Reading a minibinder interface on a fungal kinase-like protein

A tyrosine on a target helix stands at the middle of this site, with an isoleucine one turn along and a loop bearing methionine, proline, isoleucine and arginine nearby. The target is a phosphoribulokinase/uridine kinase domain-containing protein from Eurotiales, possibly just one domain of it, and the binder is a 66-residue minibinder. All structures and outcomes here are computed, and none is measured.

Target sequence: MDAVYAQVVESIYSRAIIHDKPRFLVAIAGAPGSGKTTLANALTERLNAMPASIRRHTVCVPMDGFHLSRAELDQLPNRKEAYVRRGAPWTFDVSGFIMFVQRLRKWAEKDTSPFHNQTTPPPSPSSSEILHAPSFDHEKKDPVTDGISITPDTSIIILEGNYLLLDELQWRDVASMVDYRVFVEADLQVARERVAKRHVLAGIEPTLDDGFRRVDQNDFLNAQTISERRLPADLVINGTPEHQSKDN

Starting binder sequence: RRRRRRRLRELLNFLREFLNNGLIPFDSLSDSFEDAFAELSGVSSDSFKGFKSPDELFDFFERLIR

Structure prediction before any mutation:
Amino acid sequence: MDAVYAQVVESIYSRAIIHDKPRFLVAIAGAPGSGKTTLANALTERLNAMPASIRRHTVCVPMDGFHLSRAELDQLPNRKEAYVRRGAPWTFDVSGFIMFVQRLRKWAEKDTSPFHNQTTPPPSPSSSEILHAPSFDHEKKDPVTDGISITPDTSIIILEGNYLLLDELQWRDVASMVDYRVFVEADLQVARERVAKRHVLAGIEPTLDDGFRRVDQNDFLNAQTISERRLPADLVINGTPEHQSKDN
Amino acid sequence: RRRRRRRLRELLNFLREFLNNGLIPFDSLSDSFEDAFAELSGVSSDSFKGFKSPDELFDFFERLIR
């Protein structure tokens, strides 16, 4: 995976350097268990670890902070189903996420340099603004307001989430608001196993059999939706390369 | 753009970091890199494919930036 991470970093950097606006927006999408979160974190870390002369400050904003809160889920007429299906596209605050991405897009196009190369009207006072996004508290299982800060010196913003390339009403708008779209492909059975094991390790389910039952009732359905309704990506990578343990 | 030389130097420094540290093989540079090179330099991406070593490519970059 290190070679893949290096190649994705190279691709993102090469696109960012010719990008005509101050900040570069990347979407990383993929099914649960695809490895998209690991990729997004690795890219962010590697981009920020470059020598100062070529470093482009990078922030990762996961979509998981936009889960409907438990209080919001409790108000749904199908709340019992909503808890079973938490993580499905309809269990997120999609309207709030779209508004955030629209605001992020406008902010990313504002001139943050002392040297102006744009002919637009005078810069908005908000060009020095710190943007905030919610994070997700995995212990409380609820969003945390303003858990992520995006500072004005940020050059690359990586959005990471299951549905950033989903061809479904509202979600489909995300792809046109970012500059570069990465999709992490996965063998769905390998992803299924990864998620089931993750549920057990996290203490969400006591046994692997219970983990598989949970995945089959939720995460796997979400993975199928993502696979079936995927918008085009600028880069597709393999998040589930063949492994000896898988073949056993 | 009037700052193309600065961006071209930035791309060269990035390439040095990645190739000299063995992070990616010379023959595995992406289409994104080739497109960036062509846009910043004004030289066809076909010229990029004629280089046989990182040092030849670095020498070419330095001549363009000068």

The binder's first helix lies against target Tyr13 and the loop, while its second helix meets target Ser11, Ser14, Arg15 and Ile18. Each mutant is made from, and compared with, the best design so far, called the template. Replacements are always in the binder.

Mutant 1. Is p.Phe18Met expected to bind better or worse than the template? Prediction: better. In the first helix, binder Phe18 packs against target Ala6, Val9, Glu10 and Met50, whereas methionine keeps only Ala6. Binder Ile24 also loses touch with target Gln7. The contacts alone do not explain the gain, though a flexible chain may settle here more easily than a rigid ring. This mutant becomes the template.

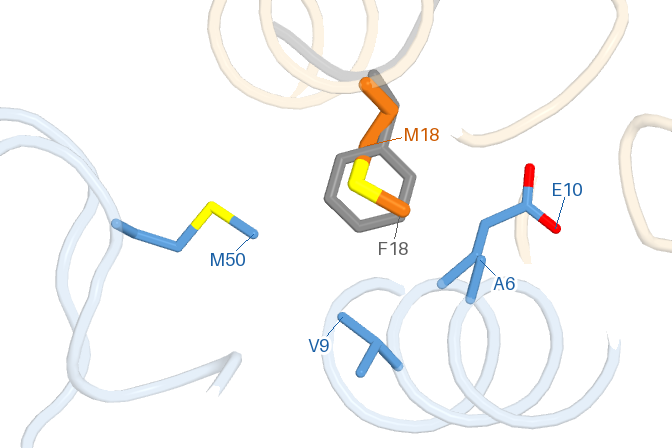
The p.Phe18Met replacement beside target Ala6, Val9, Glu10 and Met50, with the old side chain gray, the new one orange and target residues blue. Here and below, any dashes link polar atoms that lie close in one sampled model; the text goes by what most predictions agree on, which may be fewer bonds.

Mutant 2. True or false: with p.Glu10Arg and p.Ala36Gln, the binder is modelled to bind less well than the template. Prediction: true, and by a wide margin. In the template, binder Glu10 of the first helix hydrogen-bonds to target Tyr13, packs against Tyr13, Ile17 and Ile54, and forms a salt bridge with Arg56. Binder Ala36, in the second helix, rests on target Ser14. The mutant cannot be placed reliably on the target. Arginine might repel target Arg56, or glutamine might crowd Ser14, but the effects cannot be separated. The template stays.

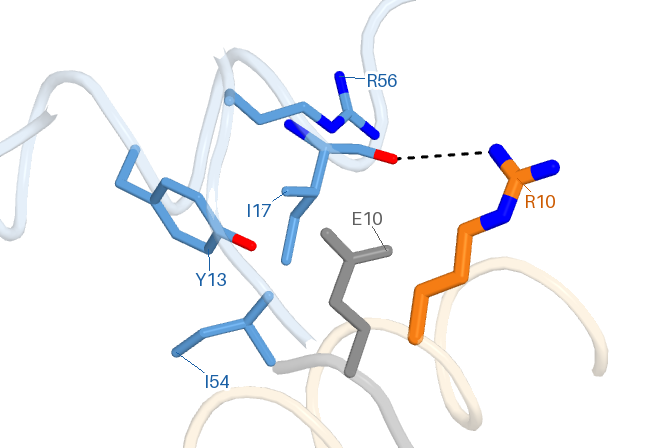
The p.Glu10Arg replacement with target Tyr13, Ile17, Ile54 and Arg56.

Mutant 3. What is the call on p.Glu10Asp: keep, cut or indifferent? Prediction: indifferent; computed binding is about flat. Aspartate retains the charge on a shorter chain and touches only target Ile54, giving up the Tyr13 hydrogen bond and the Arg56 salt bridge. Binder Glu17 also slips off target Ile54. Those polar bonds appear dispensable, and the template keeps its glutamate.

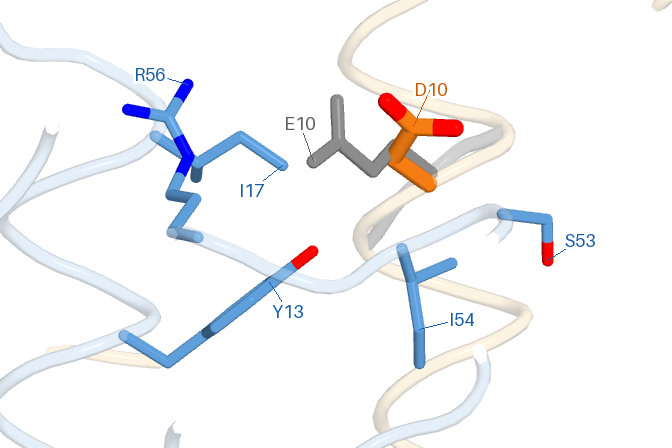
The p.Glu10Asp replacement with target Tyr13, Ile17, Ile54 and Arg56.

Mutant 4. Should p.Glu10Leu leave modelled binding intact, or change it? Prediction: change it, greatly for the worse. Leucine packs against target Ile17 and Ile54 but makes no bond to Tyr13 or Arg56. Aspartate loses the same bonds harmlessly, so their absence cannot be the whole explanation. A bulky, wholly nonpolar group may sit poorly beside the target's hydroxyl and charge. The replacement is dropped.

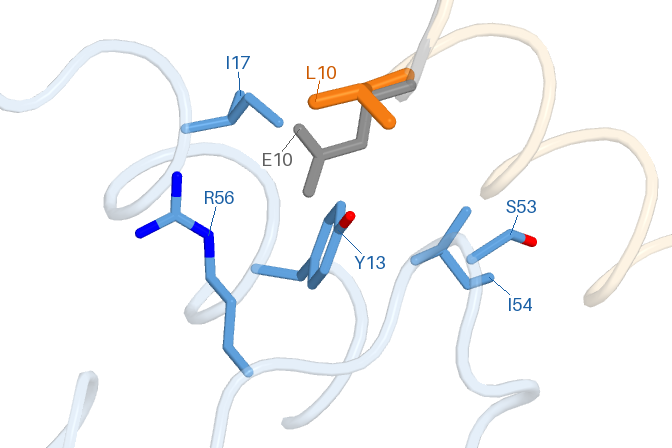
The p.Glu10Leu replacement with target Tyr13, Ile17, Ile54 and Arg56.

Mutant 5. What happens to predicted affinity when p.Leu11Ser and p.Ala36Phe are introduced? Prediction: it falls steeply. In the template, binder Leu11 of the first helix covers target Tyr13 and Ile17, and binder Ala36 sits against target Ser14. No dependable bound arrangement emerges for the mutant. Serine removes hydrophobic surface, while phenylalanine adds bulk where a methyl group already reaches the target. Either or both could be responsible, and neither is retained.

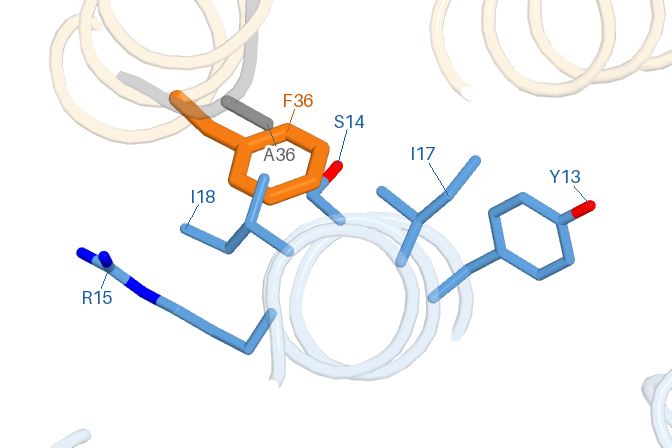
The p.Ala36Phe replacement, laid onto the template's pose, with target Tyr13, Ser14, Arg15, Ile17 and Ile18.

Mutant 6. Would a binder carrying p.Glu17His be expected to bind better or worse than the template? Prediction: better. Binder Glu17, in the first helix, lies on Pro51 and Ile54 of the target loop. Histidine keeps these contacts and also reaches Met50. A largely uncharged ring plausibly suits this nonpolar patch better than a carboxylate, which prefers water. This mutant is the new template.

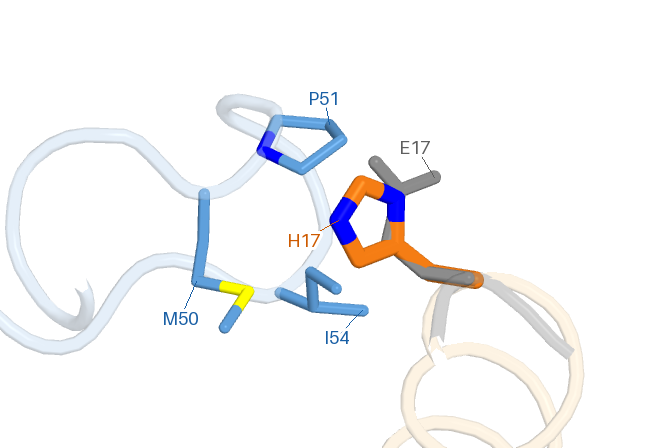
The p.Glu17His replacement with target Met50, Pro51 and Ile54.

Mutant 7. True or false: p.Ile24Tyr weakens modelled binding. Prediction: true. Binder Ile24, in the loop between the first and second helices, packs against target Ala6 and Glu10. Tyrosine adds Gln7, but the backbone of binder Ser30 loses its hydrogen bond to target Glu10. The larger ring may nudge the binder loop out of position, costing more than the added contact returns. Isoleucine stays.

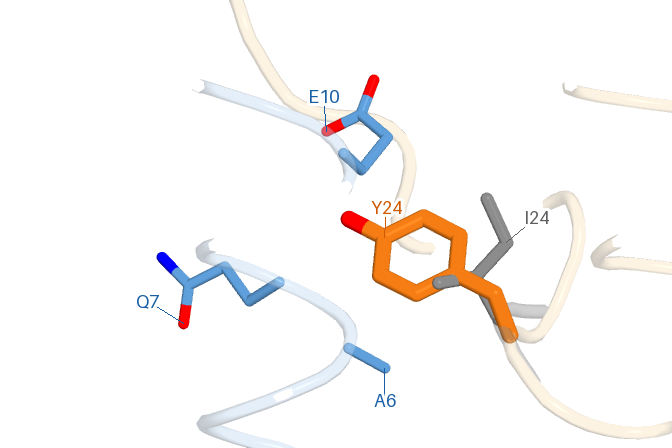
The p.Ile24Tyr replacement with target Ala6, Gln7 and Glu10.

Mutant 8. Keep, cut or indifferent for p.Glu10Tyr with p.Phe14Arg? Prediction: cut; computed binding is far worse. In the template, binder Glu10 bonds to target Tyr13 and Arg56, while binder Phe14, one turn along, nestles among target Val9, Glu10, Tyr13, Met50 and Ile54. The mutant's position on the target is too uncertain for its contacts to be read. Burying a charge in that mostly hydrophobic pocket is probably costly, and tyrosine may be too large for position 10, but neither can be blamed alone.

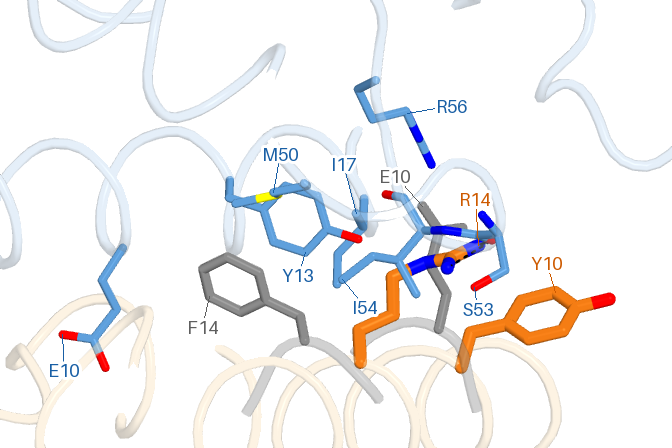
The p.Phe14Arg and p.Glu10Tyr replacements with target Glu10, Tyr13, Ile17, Met50, Ile54 and Arg56.

Mutant 9. Does p.Arg7Leu preserve modelled binding, or alter it? Prediction: it leaves binding about intact. Binder Arg7, in the first helix, hydrogen-bonds to the backbone of target Ile17 and His19 and packs against Ile17, but also lies near the like charge of target Arg56. Leucine keeps only the packing. Relief from repulsion may offset the lost bonds. The template retains arginine.

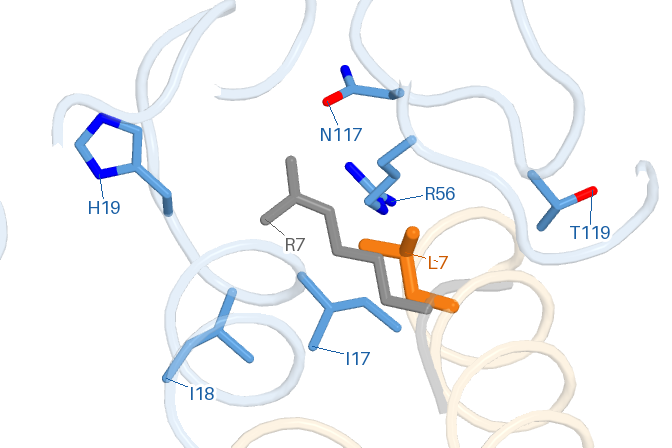
The p.Arg7Leu replacement with target Ile17, Ile18, His19 and Arg56.

Mutant 10. How does predicted affinity respond to p.Asn13Glu? Prediction: it holds roughly steady. Binder Asn13, in the first helix, only grazes target Ile54. Glutamate packs against that residue and hydrogen-bonds to target Ser53. A bond at the edge of an interface competes with water, which may be why it adds so little. The replacement is not carried forward.

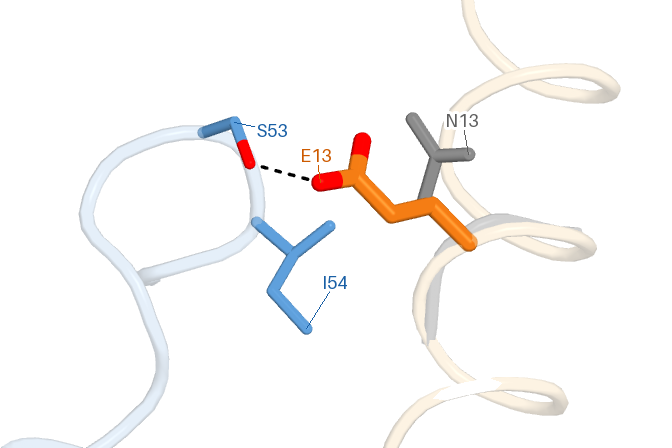
The p.Asn13Glu replacement with target Ser53 and Ile54.

Mutant 11. Is p.Asp35Ser expected to bind better or worse than the template? Prediction: neither; it is about the same. Binder Asp35, in the second helix, forms a salt bridge with target Arg15 in the starting design but merely brushes it in the current template. Serine makes no lasting contact with the target, so there is apparently little to lose here. The template is unchanged.

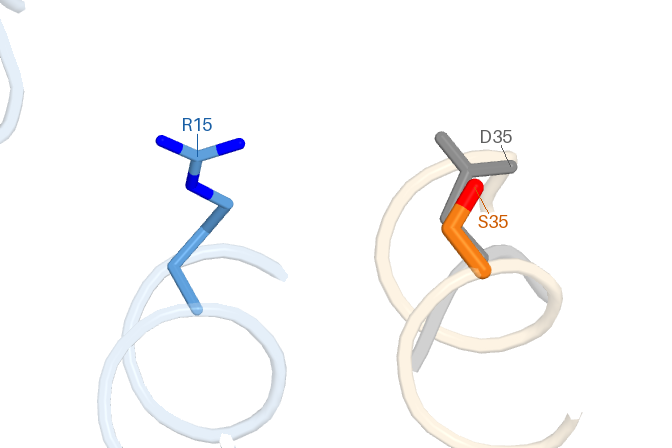
The p.Asp35Ser replacement with target Arg15.

Mutant 12. True or false: with p.Glu10Thr, predicted binding drops below the template's. Prediction: false; it is about as good. Threonine packs against target Ile17 and Ile54 and forgoes the bonds to Tyr13 and Arg56. Elsewhere, binder Ile24 and Ala36 pick up target Gln7 and Ile18 respectively, while binder Leu11 and Phe33 release target Tyr13 and Glu10. Leucine at position 10 touches the same residues as threonine yet fares far worse, which suggests that modest size or some polarity matters more than any particular bond. Glutamate stays.

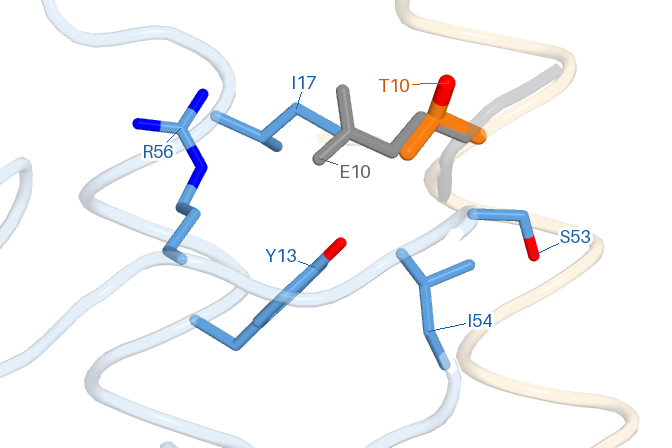
The p.Glu10Thr replacement with target Tyr13, Ile17, Ile54 and Arg56.

Mutant 13. What is the verdict on p.Glu39Met: keep, cut or indifferent? Prediction: indifferent; modelled binding hardly moves. Glutamate and methionine both reach from the binder's second helix to target Ile18, and binder Phe33 loses its contact with target Glu10. The carbon stem of glutamate may already supply what Ile18 needs, so a greasier tip brings no evident benefit. The template stands.

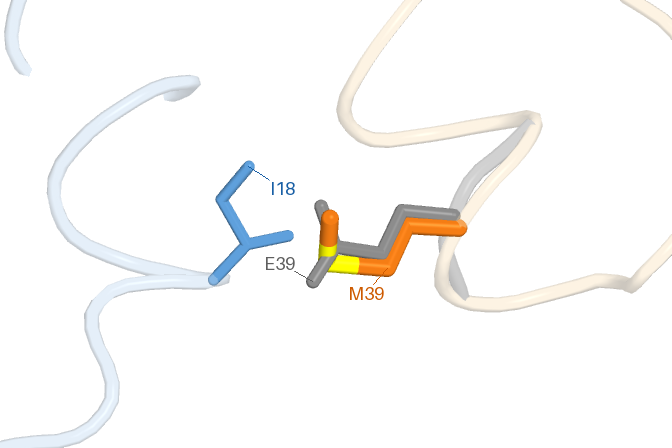
The p.Glu39Met replacement with target Ile18.

Mutant 14. Should p.His17Tyr with p.Phe33Arg leave computed binding intact, or change it? Prediction: change it, for the better. Tyrosine covers target Met50, Pro51 and Ile54, as histidine does, but with a broader ring. In the second helix, arginine keeps Phe33's packing against target Glu10 and adds a salt bridge to it. Binder Leu40 gains target Ile17, while binder Leu11 leaves target Tyr13, and binder Ile24 and the Ser30 backbone let go of target Glu10. Both the ring and the charge pair could help, and neither is tested alone. The two enter the template together.

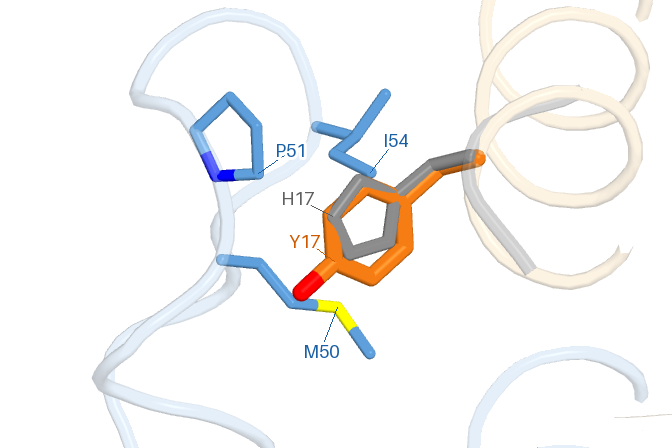
The p.His17Tyr replacement with target Met50, Pro51 and Ile54.

Mutant 15. What does p.Met18Phe do to predicted affinity? Prediction: affinity falls sharply. Binder Met18 touches only target Ala6, and the restored phenylalanine adds Val9 and Met50. Binder Leu29 and Ser30 now engage target Glu10, by packing and a hydrogen bond respectively, but binder Arg33 loses both its packing and its salt bridge there. The ring may force its neighbors into a poorer arrangement. As in mutant 1, methionine is favored despite touching less, and it stays.

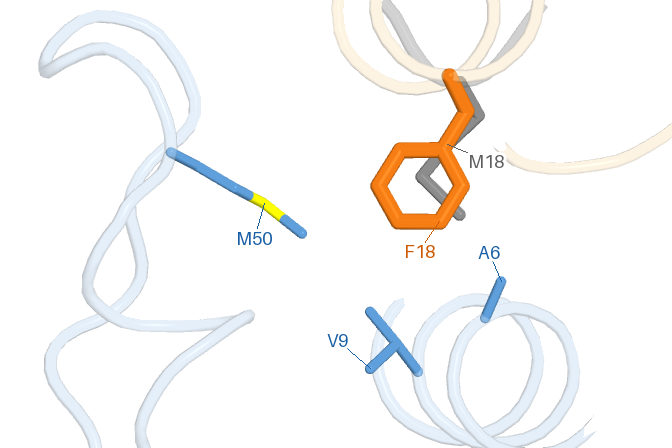
The p.Met18Phe replacement with target Ala6, Val9 and Met50.

Mutant 16. Would p.Phe14Val be expected to bind better or worse than the template? Prediction: much worse. Valine still meets target Tyr13 and Ile54 but no longer reaches Val9, Glu10 or Met50, and binder Met18 gains a contact with target Glu10. The short, branched side chain probably leaves the pocket underfilled, and it is also less suited to a helix. Phenylalanine stays.

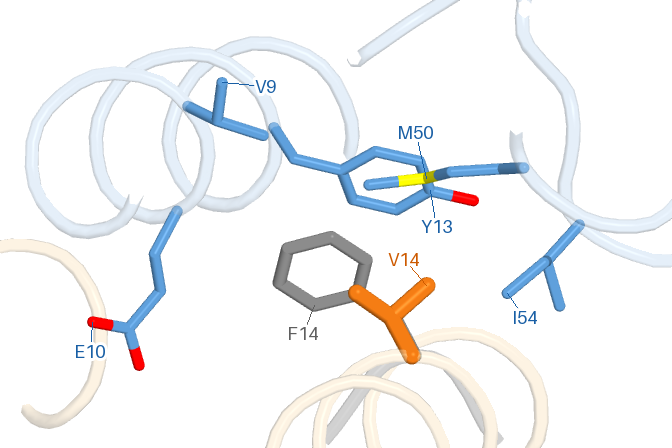
The p.Phe14Val replacement with target Val9, Glu10, Tyr13, Met50 and Ile54.

The best design overall is mutant 14, which differs from the start by p.Glu17Tyr, p.Phe18Met and p.Phe33Arg. It is predicted to bind far better than the starting binder, and its interface is modelled with confidence.

Final binder sequence: RRRRRRRLRELLNFLRYMLNNGLIPFDSLSDSREDAFAELSGVSSDSFKGFKSPDELFDFFERLIR

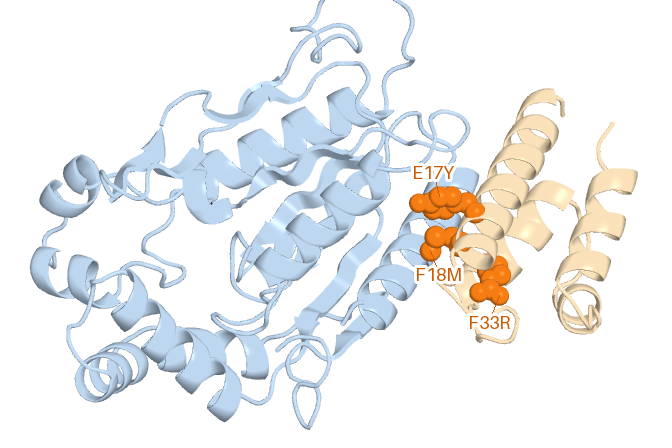
The whole final complex, with the target pale blue, the binder pale orange and the side chains that differ from the start as orange spheres.

Against this target, the predictions favor a large hydrophobic ring at binder position 14, filling the pocket beside target Tyr13. They favor a ring at 17, over target Met50, Pro51 and Ile54, and flexible methionine at 18, beside target Ala6. Arginine at 33 pairs with target Glu10, although its benefit is seen only together with tyrosine at 17. Binder position 10 accepts glutamate, aspartate or threonine, all polar and none bulky. Binder Leu11 and Ala36 are safest left alone, though they change only in paired replacements, and positions 7, 13, 35 and 39 tolerate the alternatives tried.

The predictions disfavor leucine at binder position 10, valine at 14, phenylalanine at 18 and tyrosine at 24. Arginine or tyrosine at 10 and arginine at 14 are also suspect, on the evidence of double mutants alone. The favored binder fills the central pocket and covers the target's nonpolar loop, without adding bulk at 18 or 24 simply to touch more of the surface.